The surface that this binder covered on its target, a superoxide dismutase from Gammaproteobacteria, was a helical face rich in aromatic side chains, together with the strand beside it. The binder was a helical minibinder of 70 residues.

Target sequence: MKIFAISYRPPGTTEAAKEPQKIPEAYRAWELYKSGVFREMHWRADGKPGVVLVLECDTVDQAHEALNSLPMVIGGTLAFDVIPVGPYDHFDRLFREEFLG

Starting binder sequence: SEEERERLAREAVEMVLRRLKEGLKKGELEKTADKLIKWAIEEFMDDQAIMMEAWGAIFEYLEEEKKKAQ

The two are predicted to dock like this:
Amino acid sequence: MKIFAISYRPPGTTEAAKEPQKIPEAYRAWELYKSGVFREMHWRADGKPGVVLVLECDTVDQAHEALNSLPMVIGGTLAFDVIPVGPYDHFDRLFREEFLG
Amino acid sequence: SEEERERLAREAVEMVLRRLKEGLKKGELEKTADKLIKWAIEEFMDDQAIMMEAWGAIFEYLEEEKKKAQ
């Protein structure tokens, strides 16, 4: 199952609070990447701070478990909107109805 | 190209390991590792596979050195 996770900064977060979490965060993110749970990691380029992650998990609960293991999430300086996705199926319906008719 | 990315990843890993070894000899291993983690972010911002290879080399080197100290 493919899952998008879009980060946001919890209210009251400071750079000072994030600084000691940065190296432990990198280590945990690397572990999750190596295991195949974090498939892609992208910095946001829309003017907001943070990341967009693409995860591969069997369930949404597993995605939450992985994200909740991140030091910055544990420490309250990072949070995620979790969006499970599926294949785009409008082309499948189009091909089935249009080419068979 | 994917071949170019693989070459860049190998070069990044080689450079990282050389710098870590130098840092270890100077008693500055942790400081050197922190700098290289941050360097890889900036250098490979648009190519996370290469960034991850560089981070992997750093974290694996640190883990091996921890085992030797035990």

At the start, the binder's second helix met target Glu19 and Ile23. Its third helix lay across target Ala26, Tyr27, Trp30 and Tyr33 and reached the strand at Glu40 and Met41. Each mutant was built on the best design so far, called the baseline, and compared with it. All structures and changes in binding were computed, and none was checked by experiment. Edits always refer to binder residues.

The Met52Val and Glu60Asn mutant, modelled with the target, was seemingly a weaker binder than the baseline. Met52 had rested against target Trp30, Tyr33 and Met41, and Glu60 against Trp30. The mutant could not be placed reliably. Both edits shortened side chains and may have left Trp30 less covered, but their effects could not be separated.

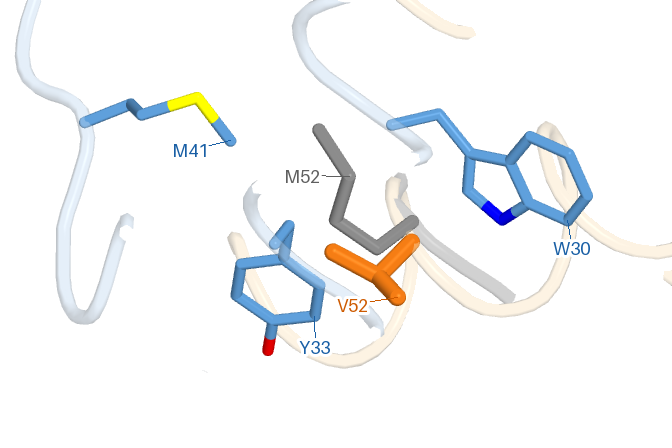
Met52Val laid onto the earlier pose beside target Trp30, Tyr33 and Met41, with the old side chain gray, the new one orange and target residues blue. These views use one predicted model apiece and draw its polar contacts as dashes; some don't hold up in repeat predictions, and the text doesn't count them.

Glu63Arg, compared with the baseline, produced looser predicted binding. Glu63, on the third helix, had formed a hydrogen bond with target Tyr27, and the mutant had no dependable pose. A carboxylate readily accepts a hydrogen bond from a tyrosine hydroxyl, a role that the longer, positive arginine probably could not fill.

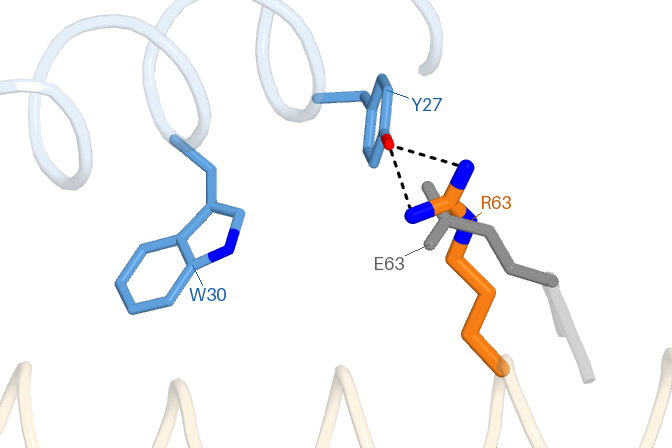
Glu63Arg with target Tyr27 and Trp30.

Pairing Glu53Arg with Glu65Gln brought essentially no change in predicted binding, and the pair was not kept. Neither third-helix position held a lasting contact with the target before or after, which may explain why their charges mattered so little.

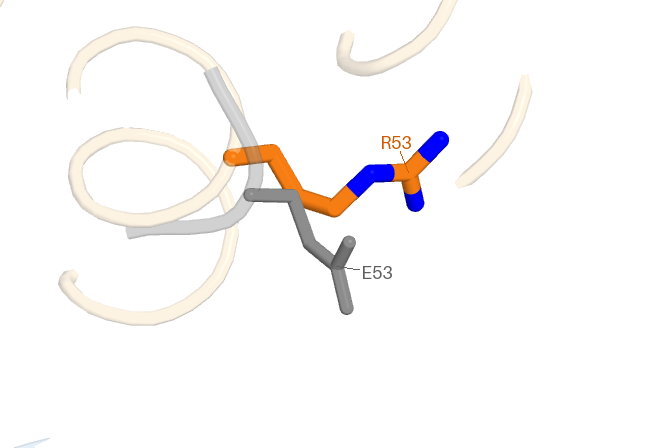
Glu53Arg, with no target residue near enough to draw.

Predicted binding by the Met52Phe and Glu60Phe mutant trailed that of the baseline. Both original residues had touched target Trp30, and with phenylalanines in their place the binding geometry became uncertain. Two new rings may have crowded that tryptophan, though either edit alone could have been responsible.

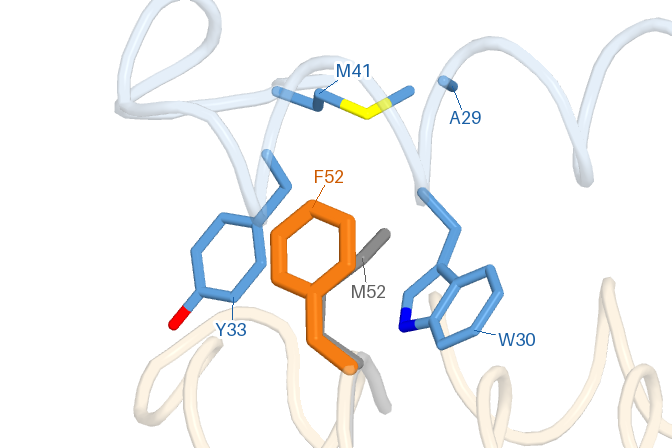
Met52Phe with target Ala29, Trp30, Tyr33 and Met41.

Engineered into the baseline, Gln48Arg loosened predicted binding. Gln48 had lain against target Glu40 and Met41 and made a hydrogen bond to the Met41 backbone. No trustworthy pose emerged with arginine, despite the acidic neighbour, so it may have been too long to sit closely against the strand.

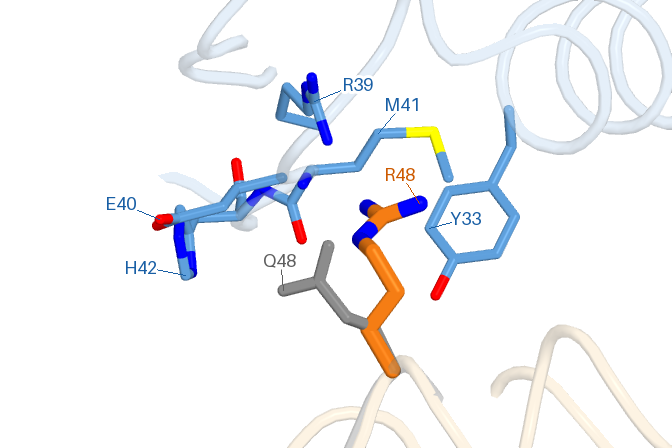
Gln48Arg laid onto the earlier pose, near target Glu40, Met41 and His42.

The Ile37Tyr and Lys38Leu mutant appeared to be a weaker binder when modelled. On the second helix, Ile37 had touched target Ile23, and Lys38 had formed a salt bridge with Glu19. The mutant's placement was unresolved. Leucine cannot make that bridge and tyrosine needs more room than isoleucine, so either could have contributed.

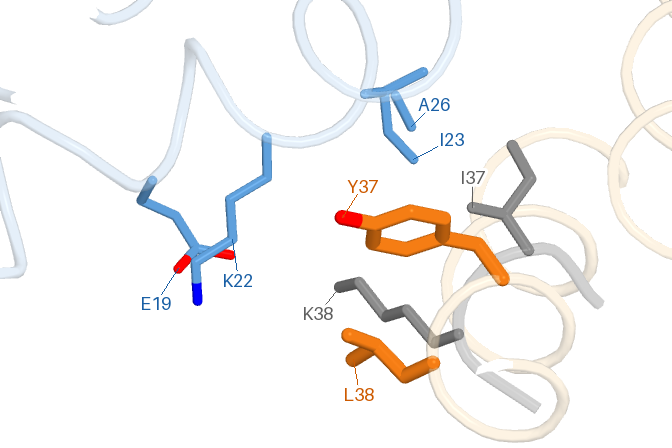
Ile37Tyr and Lys38Leu with target Glu19, Lys22, Ile23 and Ala26.

Asp34Leu, Ile41Met and Met52Phe together produced tighter predicted binding, and this mutant became the baseline. Leu34 reached target Lys22 as well as Ile23, which aspartate had already touched. Binder Ile41 had only grazed target Trp43, whereas methionine settled against both Trp43 and target Met41. Phe52 kept the contacts with Trp30, Tyr33 and Met41.

Elsewhere, binder Glu30 gained contact with target Ile23, and Ile37 shifted from Ile23 to Ala26, while the Lys38 salt bridge and the Glu60 contact with Trp30 dropped out. Fuller nonpolar coverage plausibly outweighed those losses, but no single edit could be credited. The result did suggest that Glu60Phe, or the pairing, had been the trouble in the earlier Met52Phe mutant.

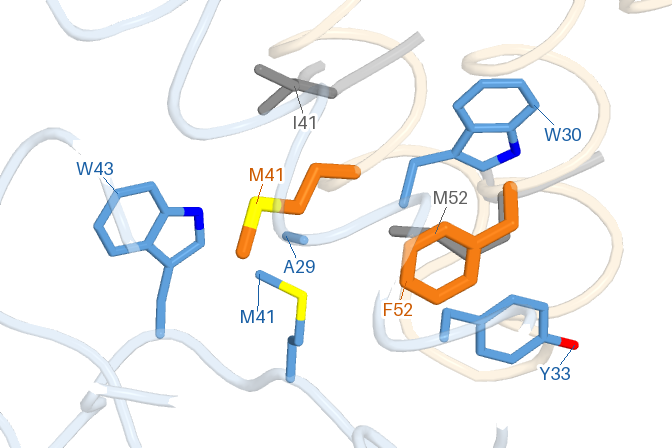
Met52Phe and Ile41Met with target Trp30, Tyr33, Met41 and Trp43.

Combining Phe52Tyr with Trp55Phe gave a large predicted regression from the new baseline. Phe52 had met target Trp30, Tyr33 and Met41, while Trp55 had covered Ala26, Trp30 and Met41. The mutant found no convincing fit. Burying a hydroxyl at 52 could have been costly, as could shrinking the ring at 55.

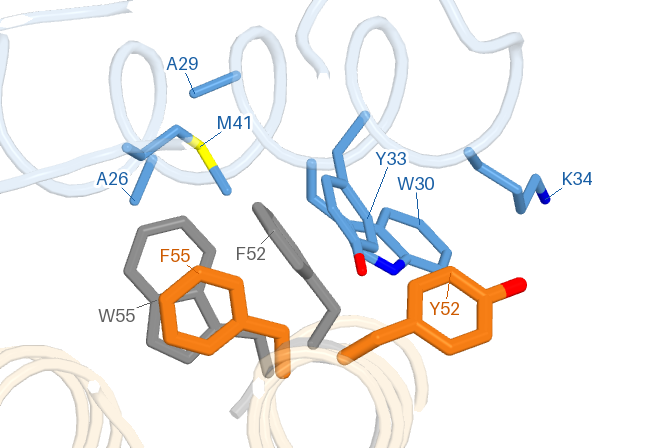
Phe52Tyr and Trp55Phe with target Ala26, Trp30, Tyr33 and Met41.

Predicted binding by the Phe59Arg mutant fell far behind the baseline. Phe59 had nestled among target Ala26, Tyr27 and Trp30, and arginine left the pose in doubt. Although arginine can stack with aromatic rings, this patch apparently needed a nonpolar side chain with no charge to bury.

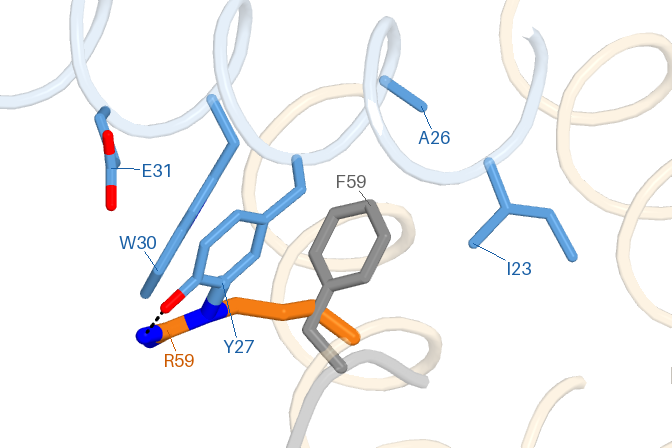
Phe59Arg with target Ala26, Tyr27 and Trp30.

Introduced together, Phe52Ala and Leu62Ala greatly loosened predicted binding. Phe52 had filled the space by target Trp30, Tyr33 and Met41, whereas Leu62 had only brushed Ile23. No reliable complex was obtained. Alanine at 52 would be expected to leave a gap, but trimming Leu62 might also have weakened the binder's own core.

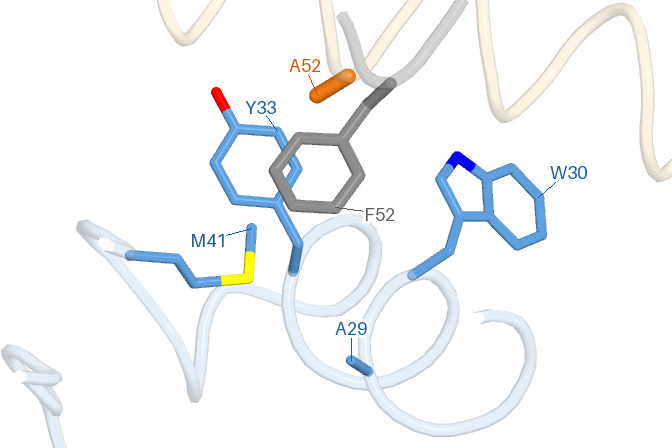
Phe52Ala with target Ala29, Trp30, Tyr33 and Met41.

The Gly56Phe mutant was, in the model, a much weaker binder. Gly56 had lain just within reach of target Trp30, and the mutant could not be positioned with confidence. Having no side chain probably let the third helix approach the tryptophan closely, leaving no room for an added ring.

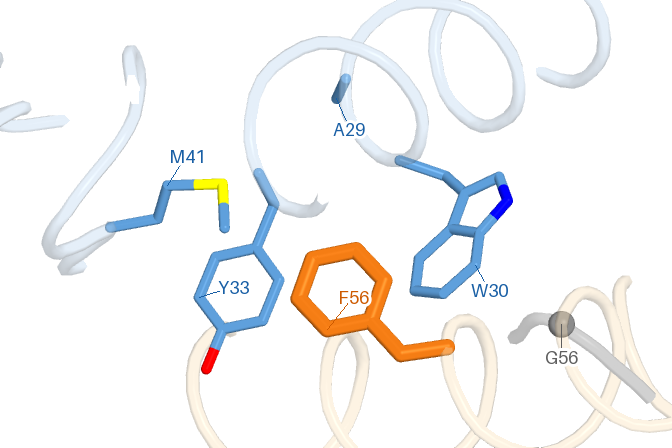
Gly56Phe with target Ala29, Trp30, Tyr33 and Met41.

Leu34Met with Leu62Ile produced far looser predicted binding than the baseline. Leu34 had leaned on target Lys22 and Ile23, and Leu62 had skimmed Ile23. The mutant's pose was uncertain, and the old contacts did not explain so large a loss from such conservative edits.

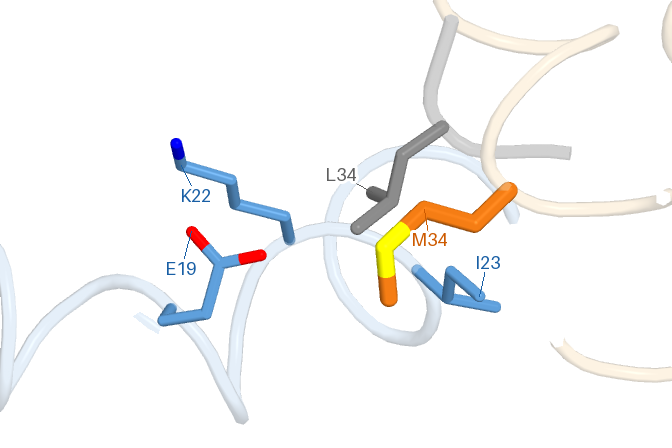
Leu34Met with target Glu19, Lys22 and Ile23.

Met45Lys with Gln48Thr was a predicted improvement, and both edits were carried forward. In the binder's loop, Met45 had lightly touched target His42, and lysine lightly touched Trp43 instead. Thr48 gave up the nonpolar contact with target Met41 but kept the hydrogen bond to its backbone and the contact with Glu40. A compact polar residue may have suited the strand, or lysine may have suited the loop, but neither was tested alone.

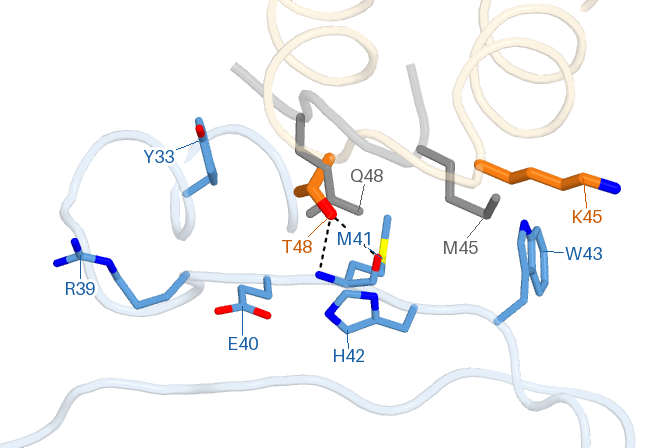
Gln48Thr and Met45Lys with target Glu40, Met41, His42 and Trp43.

Predicted binding by the Glu30Gln, Thr48Leu and Gly56Ile mutant lagged far behind that baseline, and no firm pose was found. Binder Glu30 had by then been only marginally in contact with target Ile23. Leucine lacked the hydroxyl that Thr48 could offer the target Met41 backbone, and isoleucine added bulk at 56 beside Trp30. The latter echoed Gly56Phe, though the three effects remained entangled.

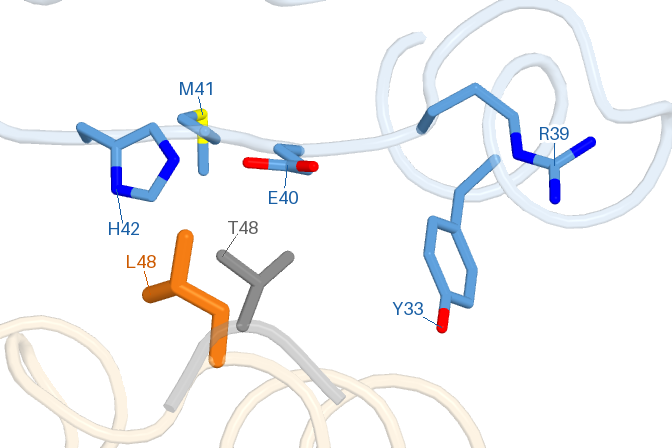
Thr48Leu laid onto the earlier pose, near target Glu40, Met41 and His42.

Engineered into the baseline, Ala12Gly tightened predicted binding and was retained. This first-helix position had no steady contact with the target as either residue, so the contacts did not account for the gain. Glycine usually destabilises a helix, which made this a poor basis for a general rule.

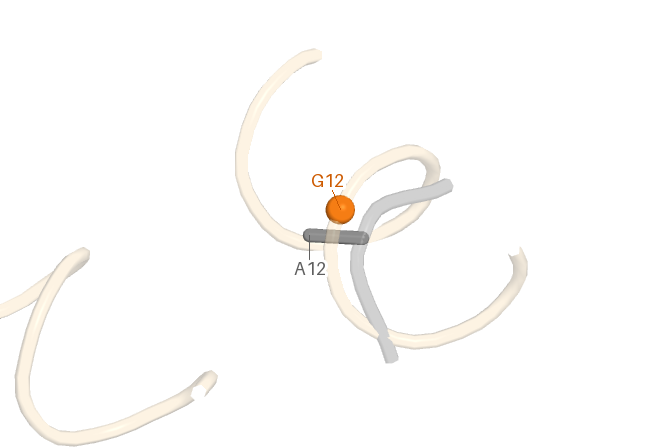
Ala12Gly, with no target residue close enough to show.

The Phe52Trp mutant was seemingly a far weaker binder when modelled with the target. In this baseline, Phe52 sat against target Ala29, Trp30 and Tyr33. Tryptophan yielded no credible pose, suggesting that a site able to hold one ring could not accommodate two fused ones.

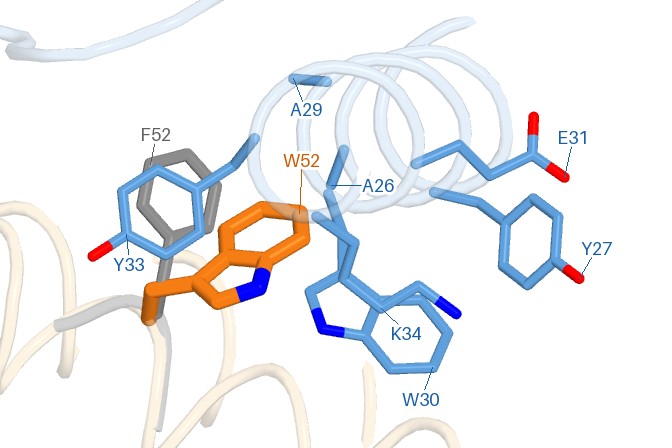
Phe52Trp laid onto the earlier pose, among target Ala29, Trp30 and Tyr33.

Thr48Gln and Phe52Met, which restored two starting residues, produced much looser predicted binding. Gln48 kept the backbone hydrogen bond but lay against target Met41 instead of Glu40. Met52 touched Trp30, Tyr33 and Met41 but missed Ala29, and binder Trp55 lost contact with target Met41. Threonine, phenylalanine or both evidently fitted better, even though the original residues still reached the target.

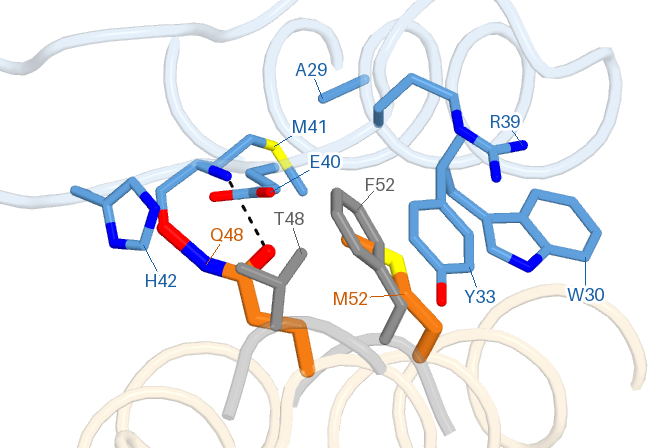
Thr48Gln and Phe52Met with target Ala29, Trp30, Tyr33, Glu40 and Met41.

Glu30Tyr, Lys45Arg and Glu60Leu together marked a steep predicted decline from the baseline. Binder Glu30 and Lys45 had been at the fringes of target Ile23 and Trp43, respectively, and Glu60 had lain against Trp30. The mutant's orientation was unclear and no culprit could be singled out, although every mutant that replaced Glu60 had fared worse.

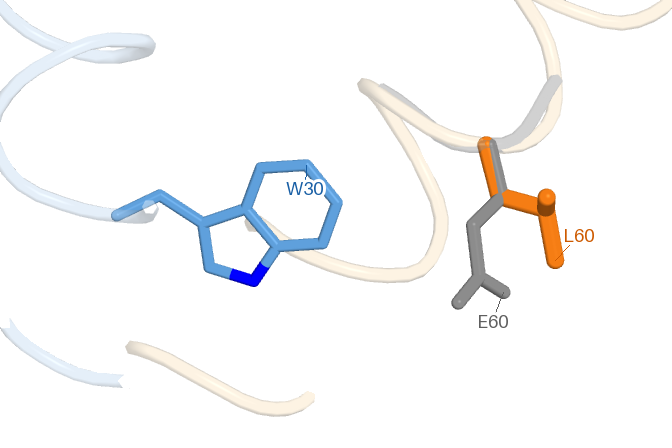
Glu60Leu laid onto the earlier pose beside target Trp30.

The best design overall carried Ala12Gly, Asp34Leu, Ile41Met, Met45Lys, Gln48Thr and Met52Phe. It had a confidently modelled interface and was predicted to bind far better than the starting design.

Final binder sequence: SEEERERLAREGVEMVLRRLKEGLKKGELEKTALKLIKWAMEEFKDDTAIMFEAWGAIFEYLEEEKKKAQ

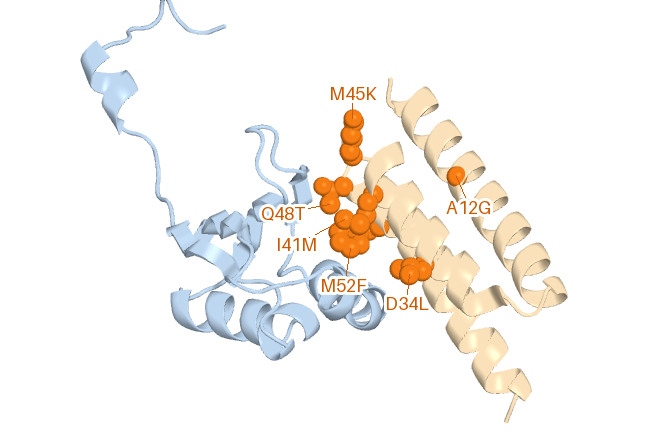
The final complex, with the target pale blue, the binder pale orange and side chains that differ from the start as orange spheres.

For this target, the predictions favored closely fitted aromatic side chains on the binder's third helix: Phe52 against target Ala29, Trp30 and Tyr33, Trp55 against Ala26 and Met41, and Phe59 against Ala26, Tyr27 and Trp30, with glycine leaving room at 56. On the second helix they favored aliphatic residues, with Leu34 at target Lys22 and Ile23, Ile37 at Ala26, and binder Met41 at Trp43.

Around that nonpolar centre, the favored design used polar residues. Thr48 bonded to the target Met41 backbone, Glu63 bonded to Tyr27, and Glu60 lay beside Trp30. Lys38 again formed its salt bridge with Glu19, although it sat near the like charge of target Lys22.

The clearest things to avoid, each predicted to weaken binding as a single edit, were tryptophan at 52, a bulky ring at 56, and arginine at 48, 59 or 63. The preferences at 34, 37, 38, 41, 45, 55 and 60, and for threonine in particular at 48, rested on combined edits and were less certain.